Designing a minibinder for the rRNA maturation RNase YbeY

The target is YbeY from Candidatus Shikimatogenerans: MNNKNKKLFFHYTKGIKNFKTYIRNKKIYYEKIIKYILKKENYKKYRMNYIFCDKVHMIILNNNIFKKKISTDVISINYCNYYNKILIGDVYICLQSTYENSLYYQVDFSYEILRNIIHGTLHILGYSDNNEYYRNIMLKKQNKYIIKYIYKYIINIEK

The starting binder is: MTPEERFELNQRAGRLHVRMAQQFRKFLRALRAARGGGTPAQRAEYARARRKLLKLVEELQAIYAQVGDDEMLEAVQEMLDEFAKAEAQ

This is the structural model for those sequences.
């Protein structure tokens, strides 16, 4: 199943040492969900990087690329080469902000990470959240992937 | 319904799906522990886990009925069918 046209990498910056083991223990599950989304969205060729980082890294990234000074949960950078039909992108996920949101919404940290992975992946795929109409489309897609994949996966784990 | 109201309901639904996934794991573990009769404590935990799970399902159904999302109502029903299958085993 892993061929040279399907590359999916997880990276961890220095500022998240206390979260690193947590992510690594769930890496296989996150990879399966990402591959499922890419297959359902009809992408057979891809090179995707998922970079887990702290707030400092996100602020630096925002300043360098988007000239913004505030931290965000997820930054997605699409390098897609449509001539080759290869999906190429980077998804940066701020684990500190994700953890804070998981406490605020009273959900398991692993599922808040999943929501950010799905959100960032959909951005690379071209879904927008620029206005309420597009935000609703993206959020409906996120909810659809959450319910269809997670529950079937949970059933298989808990057998 | 305004687009903002629809967005807020769908956002709340997204959080409820995550809570329901967490509760579904607890339900399955409690079901497994109580299978074949179980102790009174195991049966009580199963009943509690089941009630919490079904309450979350009701909240999701209410949201999707309010926004008129028949596709997601069907998806929630499919999930209820999976709960029933797990109980029948």
């Amino acid at each position: 199943m892993n061929n040279k046209n399907k590359k999916l990498f997880f990276h961890y910056t220095k500022g998240i040492k206390n979260f690193k083991t947590y992510i690594r223990n769930k890496k296989i599950y996150y990879e399966k969900i990402i591959k499922y989304i890419l297959k359902k969205e009809n992408y057979k060729k891809y090179r995707m990087n998922y970079i887990f980082c702290d707030k400092v890294h996100m602020i630096i990234l925002n300043n360098n690329i988007f000239k913004k000074k505030i931290s965000t949960d997820v930054i997605s950078i699409n390098y897609c080469n449509y001539y080759n039909k290869i999906l190429i992108g980077d998804v940066y996920i701020c684990l500190q902000s994700t953890y804070e949101n998981s406490l605020y919404y009273q959900v398991d940290f692993s599922y808040e990470i999943l929501r950010n992975i799905i959100h960032g992946t959909l951005h690379i795929l071209g879904y927008s959240d620029n206005n309420e109409y597009y935000r609703n489309i993206m959020l409906k897609k996120q909810n659809k992937y959450i319910i269809k994949y997670i529950y079937k996966y949970i059933i298989n784990i808990e057998k | 319904m305004t687009p903002e109201e629809r967005f807020e309901l769908n956002q709340r639904a997204g959080r409820l799906h995550v809570r329901m996934a967490q509760q579904f794991r607890k339900f399955l573990r409690a079901l497994r522990a109580a299978r074949g009769g179980g102790t009174p404590a195991q049966r009580a935990e199963y009943a509690r886990a089941r009630r919490k799970l079904l309450k979350l399902v009701e909240e999701l159904q209410a949201i999707y009925a309010q926004v008129g999302d028949d596709e997601m109502l069907e998806a929630v029903q499919e999930m209820l069918d999976e709960f029933a299958k797990a109980e029948a085993q």

Every structure here is computed, and each verdict on binding comes from assessing those modelled interfaces rather than from measurement.

1. What happens when the starting binder, the first baseline, receives the mutations E4R, F7H and R25L? Result: Predicted affinity decreases sharply, and the variant is dropped. In the baseline's first helix, Phe7 rests against target Arg135 and Leu139, Arg25 forms a salt bridge with target Glu158, and Glu4 only grazes target Glu132. The variant cannot be placed reliably, so lost packing and charge pairing are only plausible causes.

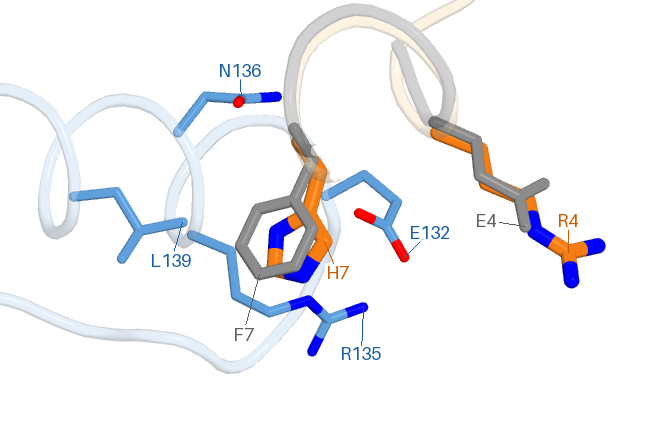
F7H and E4R near target Glu132, Arg135 and Leu139, with old side chains gray, new ones orange and target residues blue. Dashes in these pictures mark polar contacts in a single prediction; only those that persist from model to model count as bonds in the text.

2. How do V18A and R29Y, both in helix 1, affect binding? Result: Predicted affinity is about the same, and the baseline stays. Alanine keeps the contacts of Val18 with target Val107 and Tyr111. Tyr29 gives up a salt bridge to target Glu158, but binder Arg25 gains one to target Asp108, which may compensate.

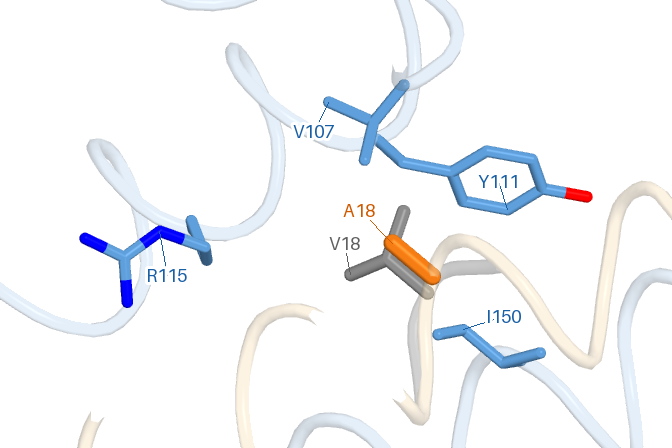
V18A beside target Val107 and Tyr111.

3. What follows from combining A13L, H17D and E71T? Result: The variant is expected to be a weaker binder and is set aside. Baseline His17 lies against target Asn143, Ile146 and Ile147, while Glu71, in helix 3, pairs with target Lys140 and Lys144; Ala13 hardly participates. The new contacts are uncertain, but placing a charge beside two isoleucines and removing two salt bridges could both be costly.

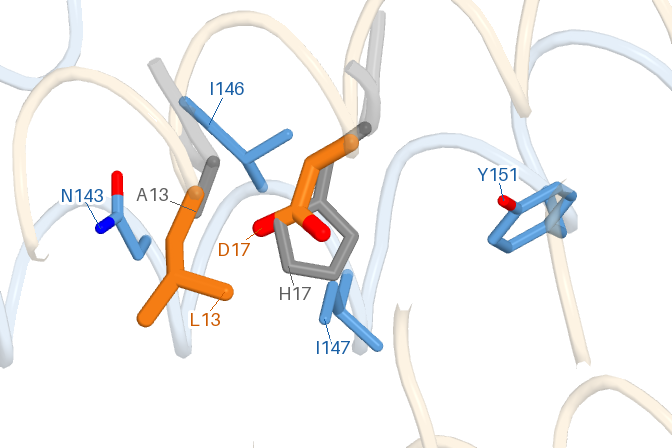
H17D and A13L near target Asn143, Ile146 and Ile147.

4. How does the binder fare with R15Y and A21L? Result: Predicted affinity increases, and this variant becomes the baseline. Binder Arg15 pairs with target Glu112 but sits close to the like charge of target Arg115. Tyrosine removes that repulsion, hydrogen bonds to Glu112 and adds contact with target Val107. Leu21 meets target Tyr151 and Ile154, where alanine meets Tyr111, Ile150 and Tyr151. Charge relief, the larger nonpolar side chain or both could be responsible.

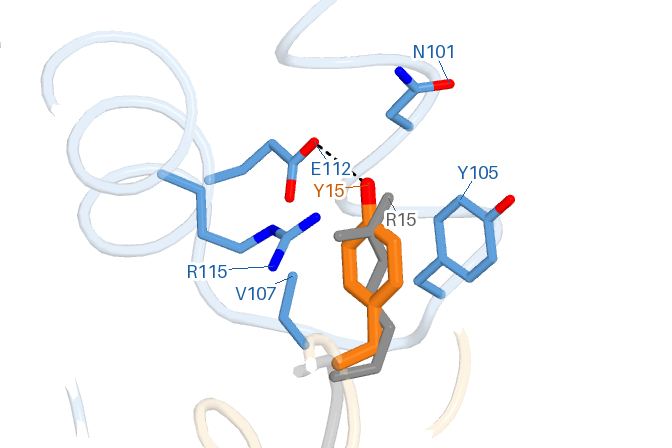
R15Y among target Tyr105, Val107, Glu112 and Arg115.

5. What do the alanine mutations E4A and L21A do? Result: The variant is predicted to bind more weakly, so neither is kept. Ala21 touches target Ile150 in place of leucine's Tyr151 and Ile154, and Ala4 loses most of the contact with target Glu132. This suggests that leucine contributes at position 21, although the second mutation prevents a clean test.

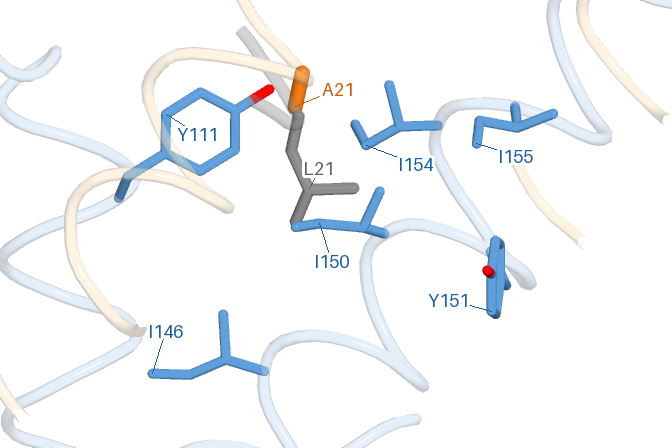
L21A near target Ile150, Tyr151 and Ile154.

6. What is the effect of Y15F together with E71D? Result: Predicted affinity decreases greatly, and the baseline stands. Without the hydroxyl, Phe15 still lies against target Tyr105 and Arg115 but loses the hydrogen bond to Glu112 and the contact with Val107. Asp71, one carbon shorter than glutamate, no longer pairs with target Lys144. Each conservative mutation thus removes a polar interaction, and either loss may matter.

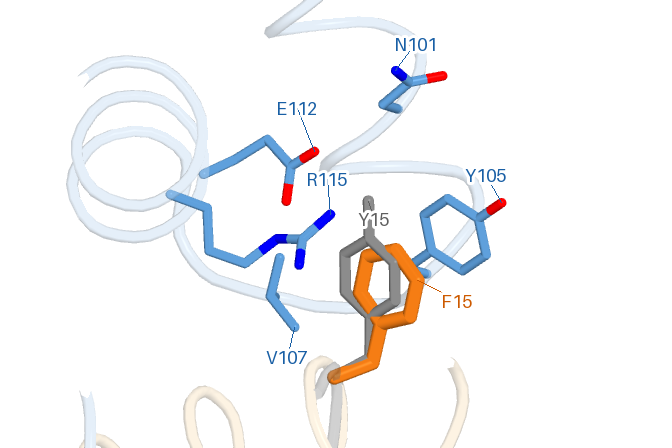
Y15F beside target Tyr105, Glu112 and Arg115.

7. How does a variant carrying R25N and E71G compare? Result: It is expected to be a much weaker binder and is discarded. Arg25 hydrogen bonds to target Tyr111 and pairs with Glu158, whereas the short, neutral asparagine only brushes Tyr111. Gly71 has no side chain to reach target Lys144. Losing two salt bridges probably hurts, and glycine may also loosen helix 3.

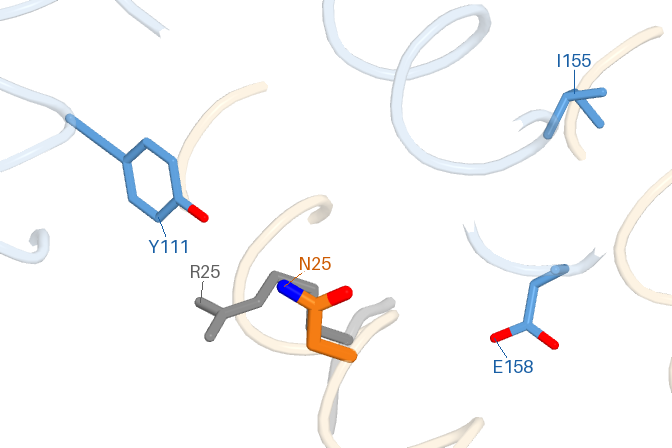
R25N near target Tyr111 and Glu158.

8. Do F7L and E82Q alter the prediction? Result: Predicted affinity hardly moves, and the baseline is retained. Like phenylalanine, Leu7 contacts target Arg135 and Leu139, so an aromatic ring appears dispensable here. In helix 3, position 82 exchanges its contact with target Tyr151 for a glancing one with Ile155.

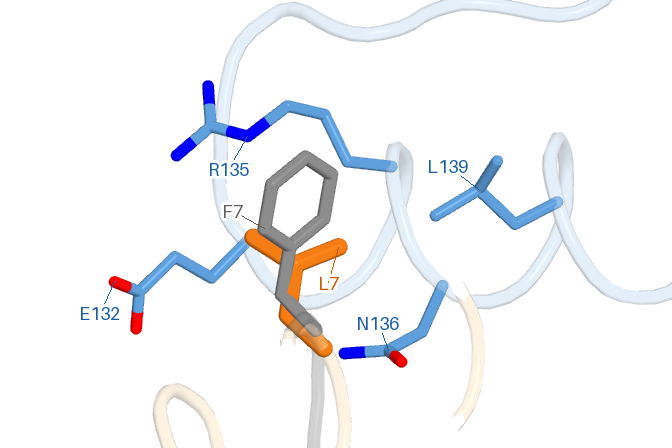
F7L beside target Arg135, Asn136 and Leu139.

9. What comes of H17A, Q22L and Y64F? Result: The variant is predicted to bind more tightly and becomes the baseline. Ala17 sits against target Ile146 and Ile147, where histidine meets Asn143 and Ile147. Phe64, in helix 2, also reaches Ile147, whereas tyrosine scarcely meets the target. Leu22 stays against target Asp108 and Tyr111 but lacks glutamine's hydrogen bond. A more nonpolar cover for Ile147 may explain the gain, though no mutation is tested alone.

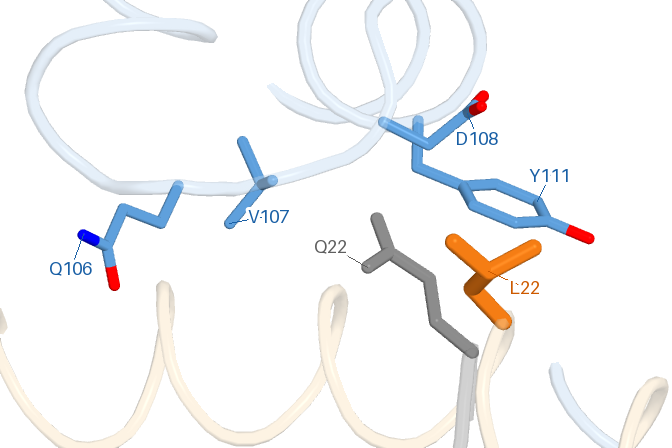
Q22L near target Val107, Asp108 and Tyr111.

10. Where do F7Y, L21M and L28K take the design? Result: Predicted affinity decreases, and none is carried forward. Tyr7 repeats the contacts of phenylalanine. Met21 keeps target Tyr151 and gains Ile154 but loses Tyr111 and Ile146, while Lys28 gives up leucine's contact with target Ile155. Poorer packing along this hydrophobic stretch is a likely cause.

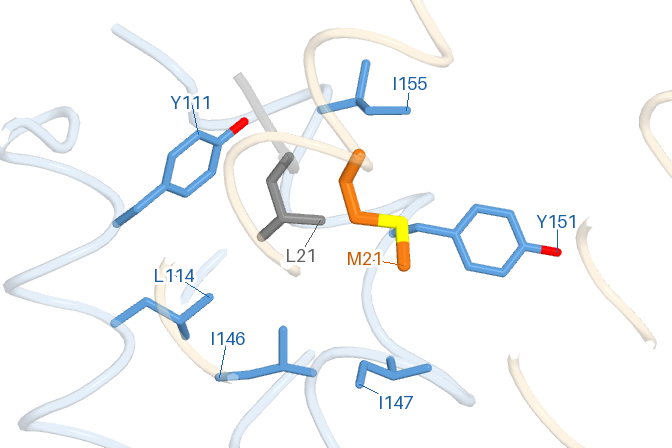
L21M among target Tyr111, Ile146 and Tyr151.

11. What happens with P3L and F7T, near the start of helix 1? Result: This variant is expected to be a stronger binder and is the new baseline. Leu3 settles against target Glu132, Tyr133 and Asn136, a patch that proline only skims. Thr7 loses phenylalanine's contact with target Leu139 but hydrogen bonds to Glu132, and binder Gln11 takes up Leu139. A small hydroxyl-bearing residue may suit this polar surface, though the added packing could equally account for the gain.

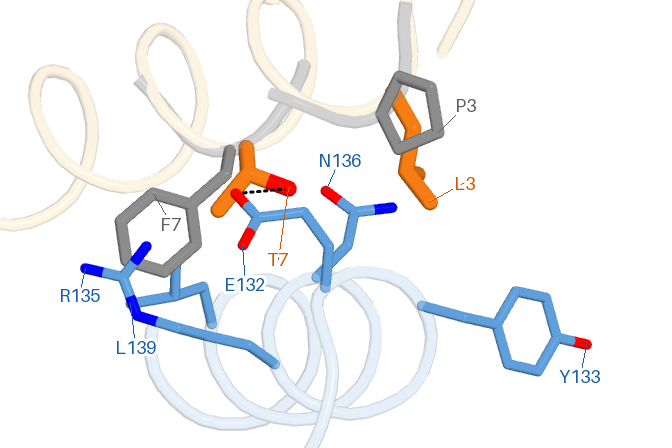
F7T and P3L beside target Glu132, Tyr133, Arg135 and Asn136.

12. How does the interface respond to A13H and L21W? Result: The variant is predicted to bind far more weakly and is rejected. Leu21 nests among target Tyr111, Ile146, Ile150, Tyr151 and Ile154. Tryptophan loses Ile146 and Tyr151 and reaches other target residues, including Asp108, Leu114 and Tyr149, while His13 gains contact with target Asn143. The binder shifts, and its Leu3 and Thr7 lose packing, suggesting that the indole is too bulky for the original fit.

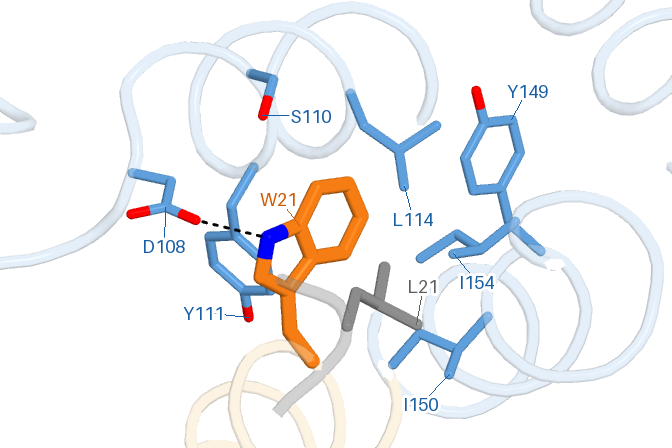
L21W among target Asp108, Tyr111, Leu114, Tyr149 and Ile150.

13. What difference do R25K and M79W make? Result: Predicted affinity is essentially unchanged, so the baseline remains. Lys25 preserves the salt bridge to target Glu158, suggesting that either long positive side chain serves. Trp79 keeps methionine's contact with target Tyr151 and adds a hydrogen bond to the Ile147 backbone, perhaps offset by packing lost at binder positions 17, 21 and 24.

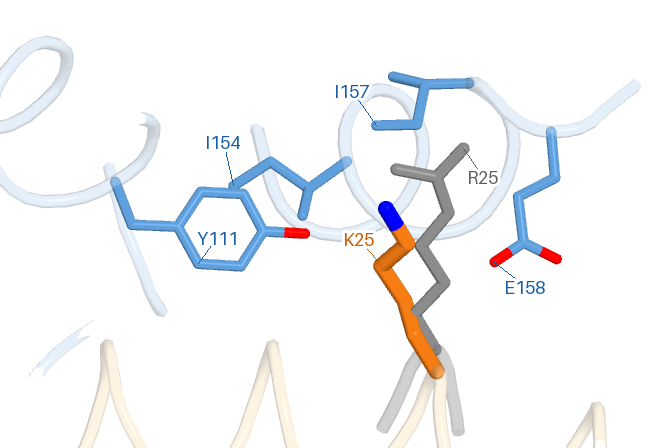
R25K near target Ile154 and Glu158.

14. How does the pair L3Q and E82T perform? Result: The variant is predicted to bind about as tightly as the baseline and is not adopted. Gln3 retains target Glu132 and Tyr133 but not Asn136, and Thr82 adds a hydrogen bond to the existing contact with target Tyr151. Both positions seem tolerant, unless small effects cancel.

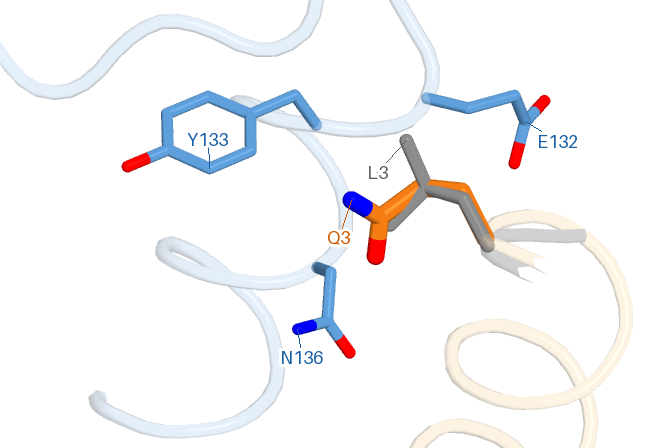
L3Q beside target Glu132, Tyr133 and Asn136.

15. What is the outcome of N10S with E71D? Result: Predicted affinity decreases steeply, and the baseline is kept. Ser10 touches target Leu139 but loses asparagine's hydrogen bond to Asn136. Glu71 bridges target Lys144 and Lys148, whereas aspartate holds only Lys144. Both new side chains are shorter, so insufficient reach is a reasonable explanation at either site.

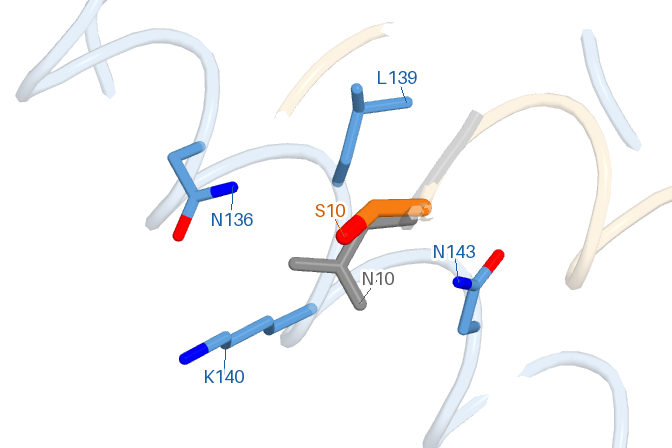
N10S near target Asn136, Leu139 and Asn143.

16. What if L21Y is combined with F24A? Result: The variant is predicted to bind more weakly and is left behind. Tyr21 gains target Ile147 and Ile155 but gives up leucine's contacts with Tyr111 and Ile150. Ala24 reaches none of target Tyr151, Ile154 and Ile155, all of which phenylalanine covers. A ring at position 21 apparently cannot replace the one removed a helical turn away.

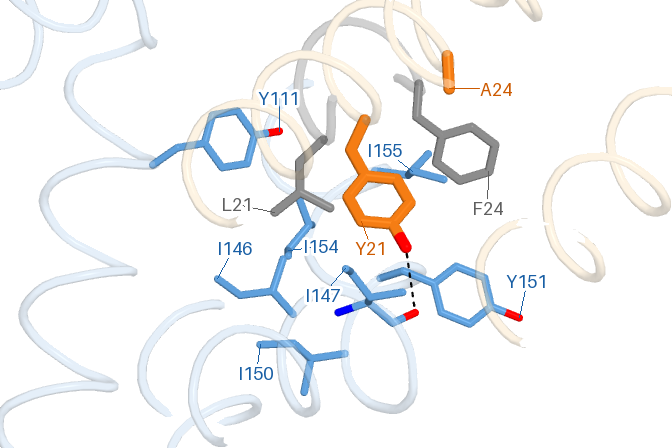
L21Y and F24A beside target Ile147, Tyr151, Ile154 and Ile155.

17. How do G14F, R19K and E78R act together? Result: Predicted affinity stays roughly level, and the baseline carries on. Phe14 keeps glycine's backbone hydrogen bond to target Asn143 and adds packing that includes Arg115, Ile118 and Ile146. Arg78 gains contact with target Tyr151. Lys19, however, loses arginine's hydrogen bonds to the target backbone at Tyr105 and Gln106, so gains and losses may balance.

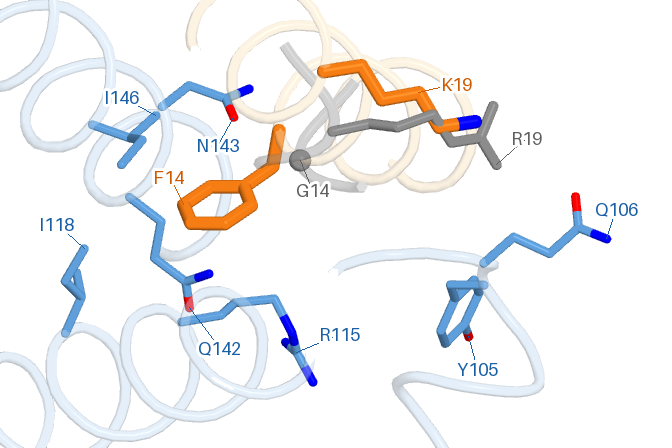
G14F and R19K near target Tyr105, Gln106, Arg115, Ile118 and Asn143.

18. What do L60Y, M79K and E82K bring? Result: A far weaker binder is expected, and the variant is dropped. Tyr60 loses leucine's contact with target Ile147. Lys79 still touches target Tyr151, but Lys82 does not. Besides the lost packing, added positive charge near a lysine-rich target helix may be unfavorable, although the contacts do not establish this.

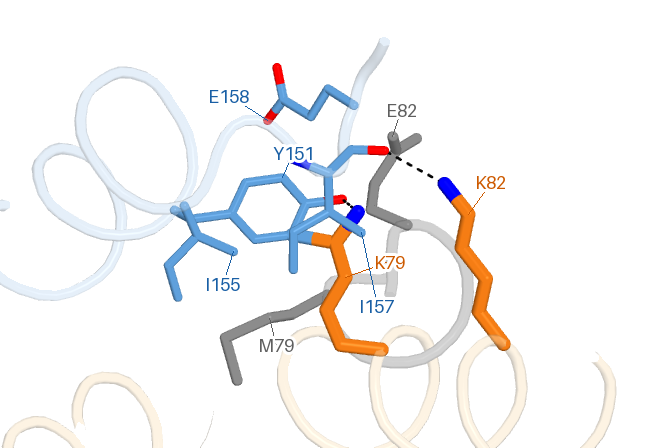
M79K and E82K near target Tyr151 and Ile155.

The best design overall carries P3L, F7T, R15Y, H17A, A21L, Q22L and Y64F, from variants 4, 9 and 11, and is predicted to bind far more tightly than the starting binder.

Its sequence is: MTLEERTELNQRAGYLAVRMLLQFRKFLRALRAARGGGTPAQRAEYARARRKLLKLVEELQAIFAQVGDDEMLEAVQEMLDEFAKAEAQ

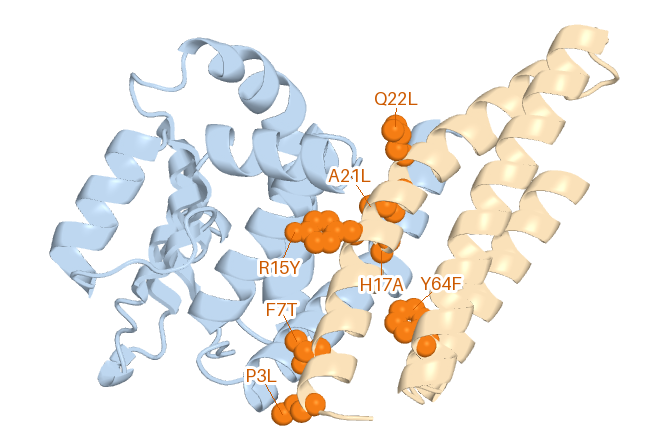
The final complex, with the target pale blue, the binder pale orange and the mutated side chains as orange spheres.

The predictions favor a nonpolar center against target Tyr111, Ile146, Ile147, Ile150, Tyr151 and Ile154. The binder supplies it with a small Ala17, a medium-sized Leu21 and an aromatic Phe24, supported by Leu22, Leu28, Leu60 and Phe64. Every variant that replaces Leu21 has lower predicted affinity.

Around that center, they favor polar side chains with enough reach: Glu71 for target Lys144 and Lys148, arginine or lysine at position 25 for target Glu158, Tyr15 beside target Tyr105 and Arg115, and Asn10 for target Asn136. Binder Leu3 and Thr7 together suit the patch around target Glu132.

They disfavor alanine or a bulky aromatic at binder position 21, shortening or neutralizing Glu71, removing the charge at position 25, and placing charges against the target's hydrophobic residues. Because every variant combines mutations, each of these preferences remains an inference.